Interviewer: How does the starting design sit on its target, the STAS domain-containing protein from Synechococcus lacustris?

The target sequence is: LKSFKLYCPMRITKGGHQEWQIVFIEGAVDSKTSSELRAFLDIEVSHEMPVALELSKVPFMSSAGLRTLLLLHQKTKNAGTQLALVGMVNEIIETMRITGFLQHFTLIDSVELLPST

The starting design, a 64-residue minibinder, is: DEIEEMVEDIIDNAEDDEEAKEKIREKLKSFDDEQLDELFETLFQMGKENPKYFKILVDVELNQ

Predicted structure:
């Protein structure tokens, strides 16, 4: 039901590209929406296949959002799979650079640039 | 706050970074998910003032 109060809630969809699972995320990843994202990743994403998060429509991540990336990184590392962050905006890249997180992640500009295995 | 004081106390009393990280990792074992999110936020904010806290945060979170 639409109302006069416009919401821009986070949206999550899942697709594929070759062997990659692609999780498309649109909207801010804050403390509330991070919980939704973590639940989706736990339920809908296989640990035994490569995972890409398409982030081109994510304008902002809070610290909870960044922790969500680190948690997924650990899960894919422990499972022996790959994680790619696709289309991330410069503001978030700079935050990850300042914190030293960036060096632990694979950044790809777009889905069609994901490597084949 | 209480988590910030805990972190500062561990860092001030540790002989080196490896001891500090290990003591923080031991404390994390007793934290639930909400406390882990709070610790992460606290270390993240502390890192904005002193970048060594970012390195500790990354190393502890990634088991390095």

Designer: These structures and binding effects all come from computation, with no experiments behind them. The binder's third and fourth helices cover a mostly helical, largely hydrophobic patch. Its Phe40 and Phe44 lie against the target's Leu66 and nearby residues, while its Asp37 pairs with the target's Arg38 and Arg67. Each variant is compared with its parent, the best design so far.

Interviewer: What happens with histidine in place of Phe40 and leucine in place of Glu41?

Designer: Phe40 rests against the target's Ser63, Leu66, Arg67, Leu70 and Phe101, and Glu41 hydrogen-bonds to that serine. This variant is a far poorer predicted binder, with no reliable placement on the target. A more polar ring and a lost hydrogen bond could both contribute.

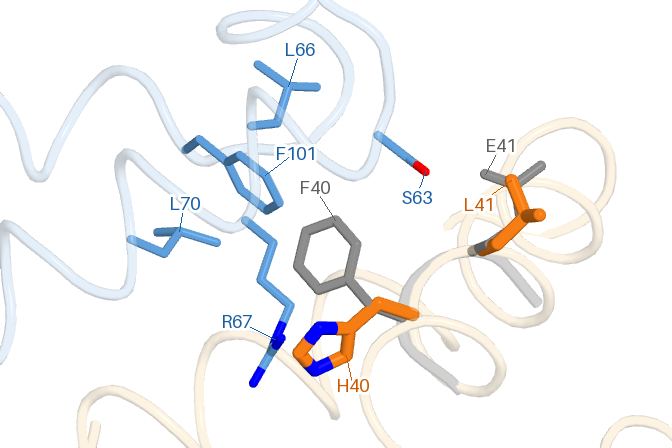
Histidine at 40 and leucine at 41, overlaid on the parent's pose near Ser63 and Leu66, with old side chains gray, new ones orange and target residues blue. The close-ups each come from a single predicted structure, whose polar contacts are dashed; the description keeps to bonds found in a majority of the models.

Interviewer: And histidine in place of Glu41, with glutamine in place of Leu62?

Designer: Glu41 bonds to the target's Ser63, and Leu62 touches its Leu70, Gln74 and His104. The pair is expected to reduce affinity. Histidine keeps the serine bond and glutamine bonds to His104, but binder positions 61 and 62 both leave Leu70. The new bond may not repay that lost packing.

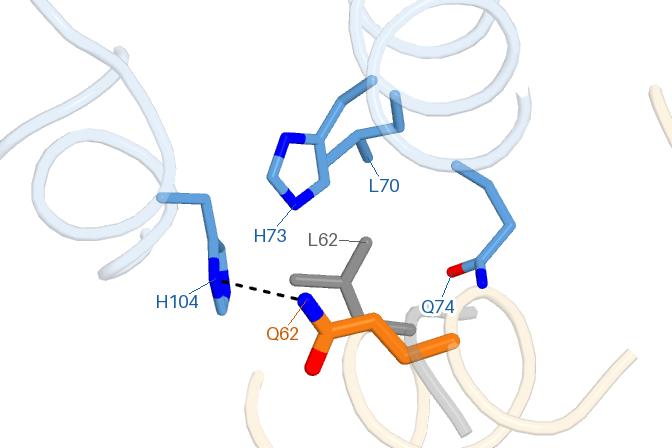
Glutamine in place of Leu62, beside the target's Leu70, His73, Gln74 and His104.

Interviewer: What about lysine in place of Leu36 and isoleucine in place of Val58?

Designer: Leu36 leans on the target's Arg67, and Val58 on its Phe101. Together the substitutions are expected to enhance affinity, and both enter the parent. Lysine still lies along Arg67, while isoleucine reaches the target's Gly100 and His104 as well as Phe101. The extra carbon plausibly fills space, though neither change appears alone.

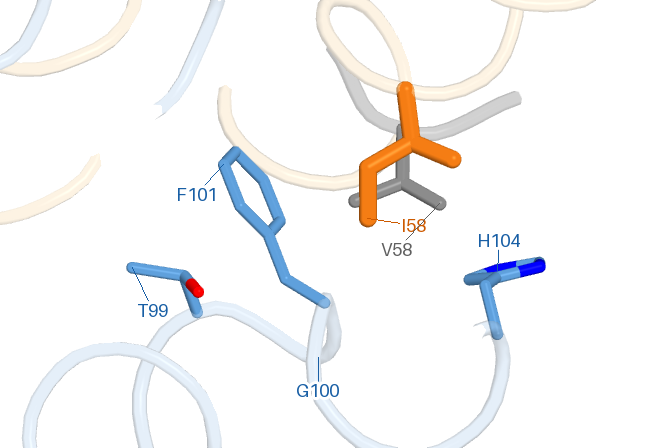
Isoleucine in place of Val58, near the target's Gly100, Phe101 and His104.

Interviewer: How does methionine in place of Phe44 fare, with glutamine in place of Leu62?

Designer: Phe44 covers the target's Ser63, Leu66, Thr95 and Thr99. Leu62 now meets its Leu70, His73 and His104, with a backbone hydrogen bond to Gln74. The result is a poorer predicted binder. Methionine touches only Thr99 and Phe101, and glutamine trades the leucine's packing for a bond to His73. The binder's Glu41 also loses its serine bond. Thinner hydrophobic coverage is a likely cause.

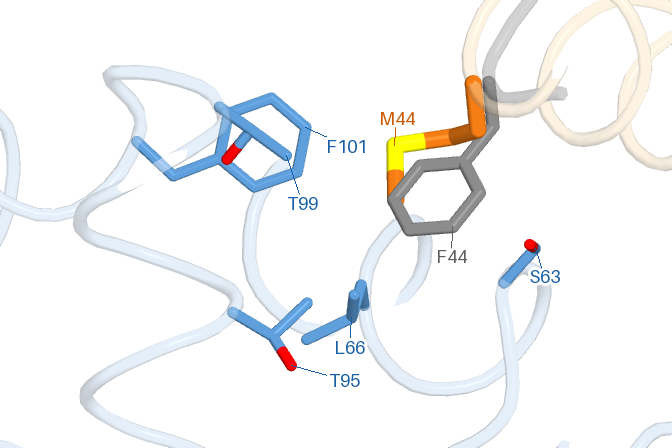
Methionine in place of Phe44, among the target's Ser63, Leu66, Thr95, Thr99 and Phe101.

Interviewer: What of glutamate in place of Asn50?

Designer: Asn50 sits in a binder loop without lasting target contact. Predicted affinity is essentially unchanged, so the parent stays. Glutamate finds no partner either, which probably explains the indifference.

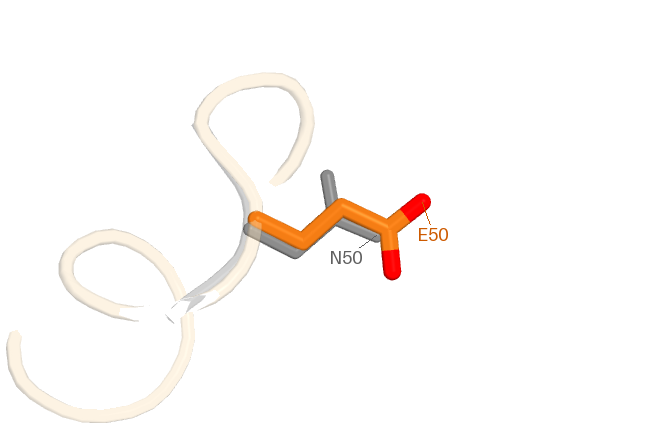
Glutamate in place of Asn50, with no target residue close enough to draw.

Interviewer: Suppose there is serine in place of Asp33 and leucine in place of Phe40?

Designer: In this parent, Asp33 forms salt bridges with the target's Arg38 and Arg67, and Phe40 retains its original contacts. The combination is expected to reduce affinity sharply. Serine loses both bridges, and leucine touches only Arg67. The binder's Glu41 picks up a bridge to that arginine, apparently too little compensation. Being hydrophobic may not suffice at position 40, although the aspartate's loss clouds that reading.

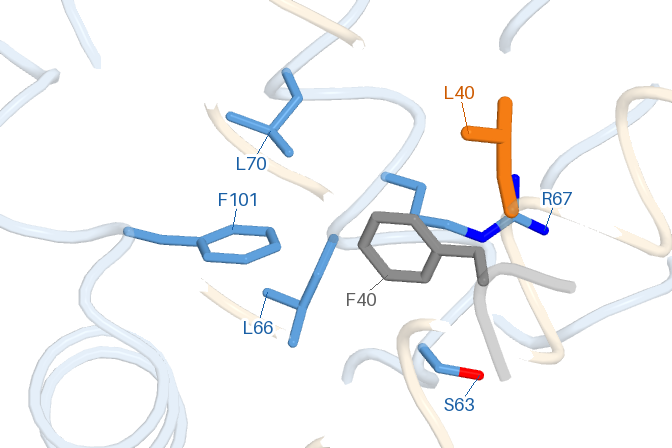
Leucine in place of Phe40, near the target's Leu66, Arg67, Leu70 and Phe101.

Interviewer: What comes of arginine in place of Phe40 and leucine in place of Phe54?

Designer: Phe40 lies in the patch around the target's Leu66, and Phe54 touches its Thr99. This is a much poorer predicted binder, and no dependable complex emerges. Arginine would bring positive charge among nonpolar side chains and beside the target's Arg67, while the smaller leucine may add to the cost.

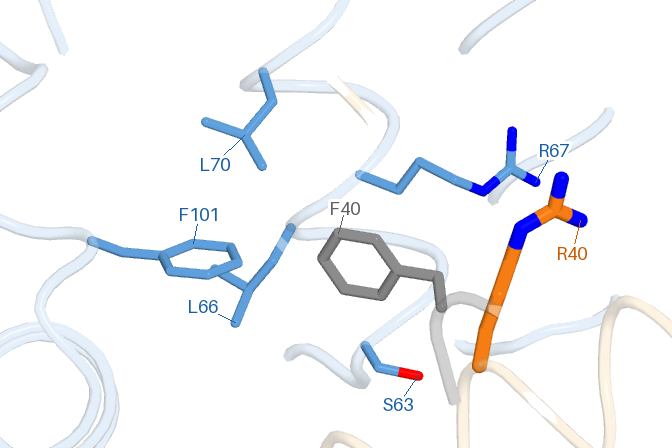
Arginine in place of Phe40, near the target's Leu66, Arg67 and Phe101.

Interviewer: And glutamate in place of Asp33, with asparagine in place of Asp37?

Designer: Both aspartates pair with the target's Arg38 and Arg67. These substitutions are expected to reduce affinity. Glutamate preserves both bridges, but asparagine offers only a hydrogen bond to Arg67, and the binder's Phe40 slips off the target's Leu66. The missing charge at 37 is the likelier cause.

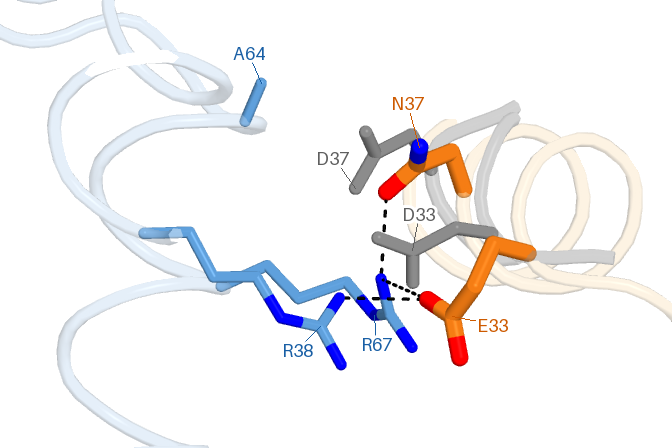
Glutamate at 33 and asparagine at 37, near the target's Arg38, Ala64 and Arg67.

Interviewer: How about alanine in place of Asp37 and glutamine in place of Glu41?

Designer: Asp37 bridges the target's arginines, and Glu41 touches and bonds to its Ser63. The variant is a poorer predicted binder. Glutamine keeps the bond, but alanine only grazes Arg67, and the binder's Phe40 again leaves the target's Leu66. Asp37 may help seat the helix as well as supply attraction.

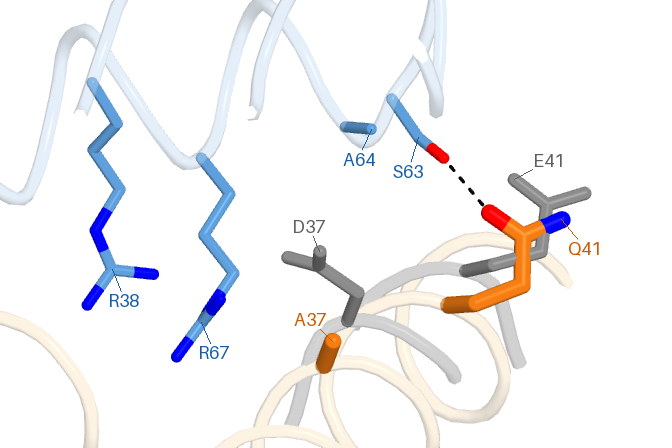
Alanine at 37 and glutamine at 41, near the target's Arg38, Ser63 and Arg67.

Interviewer: What does aspartate in place of Phe40 do?

Designer: The ring it replaces spans the target's Ser63, Leu66, Arg67, Leu70 and Phe101. This change alone is expected to reduce affinity greatly, and leaves the binder's position uncertain. Even with Arg67 nearby, a short, charged side chain probably cannot cover such an oily surface and is costly to bury.

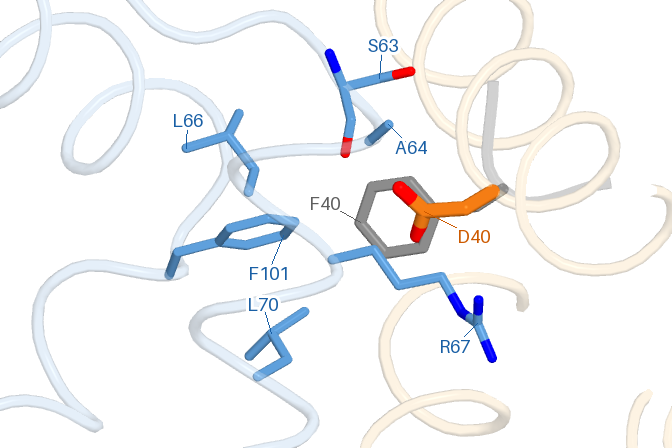
Aspartate in place of Phe40, overlaid on the parent's pose near the target's Leu66, Arg67 and Phe101.

Interviewer: What about valine in place of Asp37 and phenylalanine in place of Glu41?

Designer: Those acids engage the target's arginines and Ser63, respectively. The outcome is a far poorer predicted binder, lacking a trustworthy pose. Neither new side chain can form salt bridges or hydrogen bonds, which suggests that this polar edge needs polar partners.

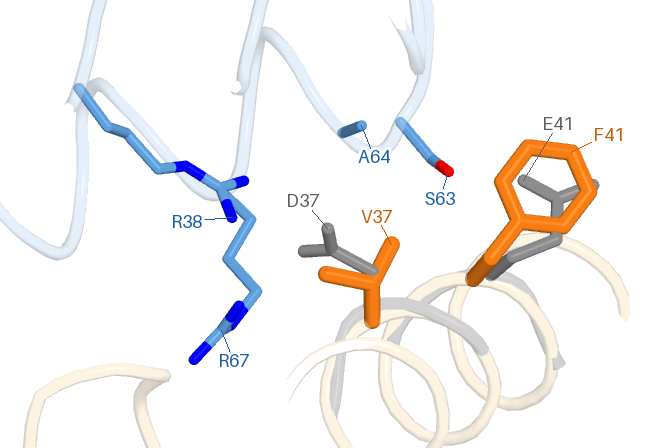
Valine at 37 and phenylalanine at 41, overlaid on the parent's pose near the target's Arg38, Ser63 and Arg67.

Interviewer: And leucine in place of Ile11, with phenylalanine in place of Lys48?

Designer: Neither Ile11, in the first helix, nor Lys48, in the third, has steady contact with the target. This is a better predicted binder and becomes the parent. Leu11 stays clear, while Phe48 settles on the target's Thr99. The binder's Phe44 gains the target's Phe101 as its Leu57 lets go. Extending the hydrophobic face may explain the gain, though a contribution from Leu11 remains possible.

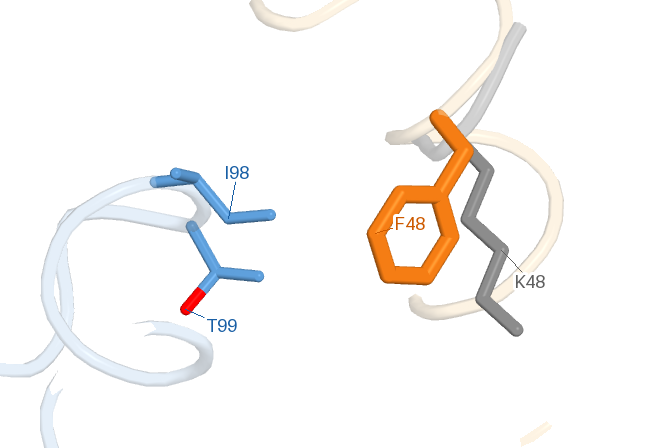
Phenylalanine in place of Lys48, beside the target's Ile98 and Thr99.

Interviewer: What happens with tyrosine in place of Phe44?

Designer: Phe44 now touches the target's Ser63, Leu66, Thr99 and Phe101. Affinity is expected to stay about level, and phenylalanine remains. Tyrosine keeps those contacts except Phe101, so the shared aromatic ring seems to do most of the work.

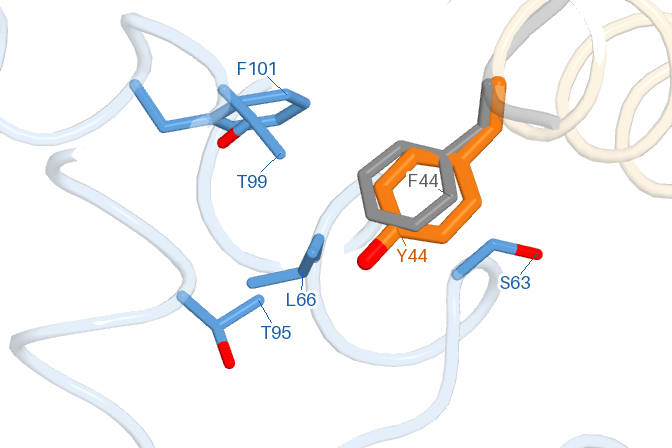
Tyrosine in place of Phe44, among the target's Ser63, Leu66, Thr99 and Phe101.

Interviewer: And threonine in place of Glu61?

Designer: Glu61 lies against the target's Leu70 and Arg67, forming a salt bridge with the latter. The substitution is expected to enhance affinity, and it is carried forward. Threonine touches only Leu70, and the binder's Leu62 loses the target's His104. The contacts don't explain the gain, though a small, uncharged residue may sit more comfortably against leucine.

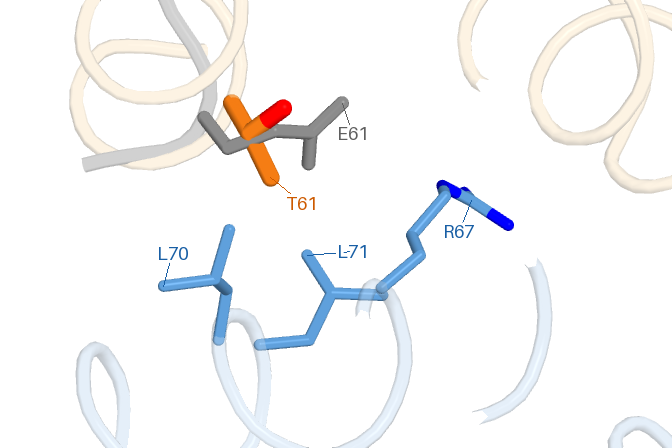
Threonine in place of Glu61, near the target's Arg67, Leu70 and Leu71.

Interviewer: How do glutamate in place of Phe40 and histidine in place of Phe44 fare?

Designer: Both rings rest on the target's Ser63, Leu66 and Phe101. The variant is a much poorer predicted binder, with no convincing docked arrangement. Making both polar probably dismantles the interface's hydrophobic center.

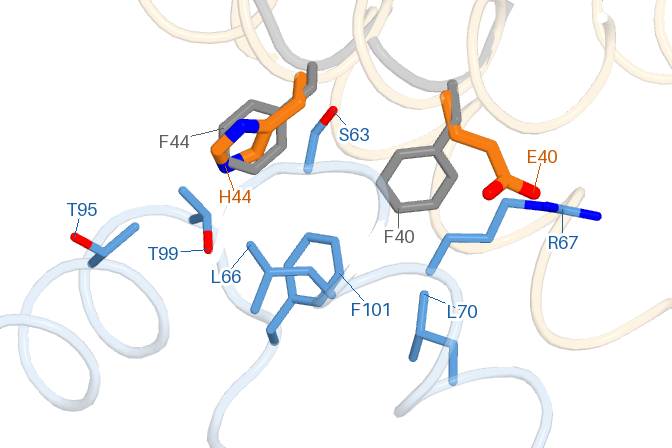
Glutamate at 40 and histidine at 44, overlaid on the parent's pose near the target's Leu66, Thr99 and Phe101.

Interviewer: What about glutamate in place of Asp33 and aspartate in place of Glu34?

Designer: Asp33 pairs with the target's Arg38 and Arg67, while Glu34 has no steady partner. Predicted binding hardly moves, and the parent stands. Glu33 keeps both bridges and Asp34 stays unengaged, so either acid seems to serve at 33.

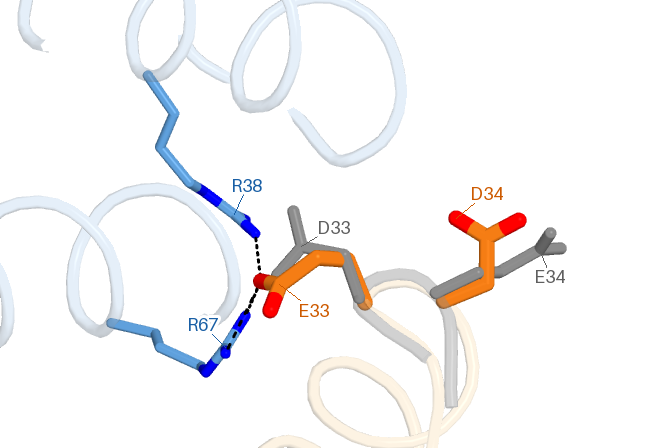
Glutamate at 33 and aspartate at 34, near the target's Arg38 and Arg67.

Interviewer: Which design comes out best overall?

Designer: The one with Leu11, Lys36, Phe48, Ile58 and Thr61. It is a far better predicted binder than the starting design, and its interface is modelled with confidence.

Its sequence is: DEIEEMVEDILDNAEDDEEAKEKIREKLKSFDDEQKDELFETLFQMGFENPKYFKILIDVTLNQ

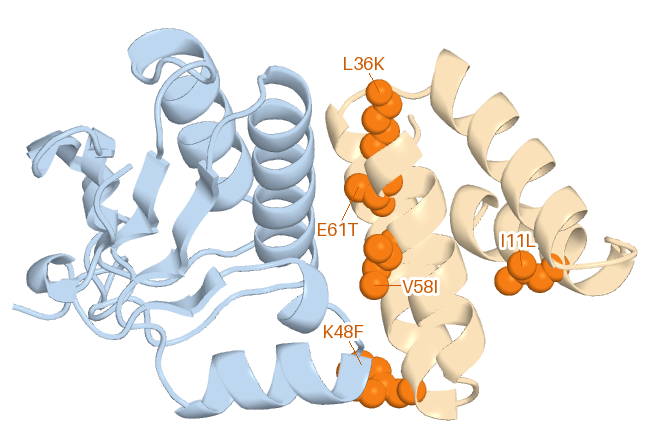
The final complex, with the target pale blue, the binder pale orange and side chains that differ from the start as orange spheres.

Interviewer: So what does this target want from a binder?

Designer: The predictions favor phenylalanine at binder position 40, over the target's Leu66, Leu70 and Phe101, with phenylalanine or tyrosine at 44. Around these they favor nonpolar packing, with Phe48 on the target's Thr99, Ile58 on its Phe101 and Leu62 on its Leu70, though the evidence there comes from paired substitutions. At 61, threonine is preferred to glutamate despite the lost salt bridge.

Along the polar edge, they favor acids at 33 and 37 facing the target's Arg38 and Arg67, and a hydrogen-bonding side chain at 41 for its Ser63. They argue against charged or smaller residues at 40, most directly aspartate, and against variants that neutralize 37, make 41 hydrophobic or put glutamine at 62.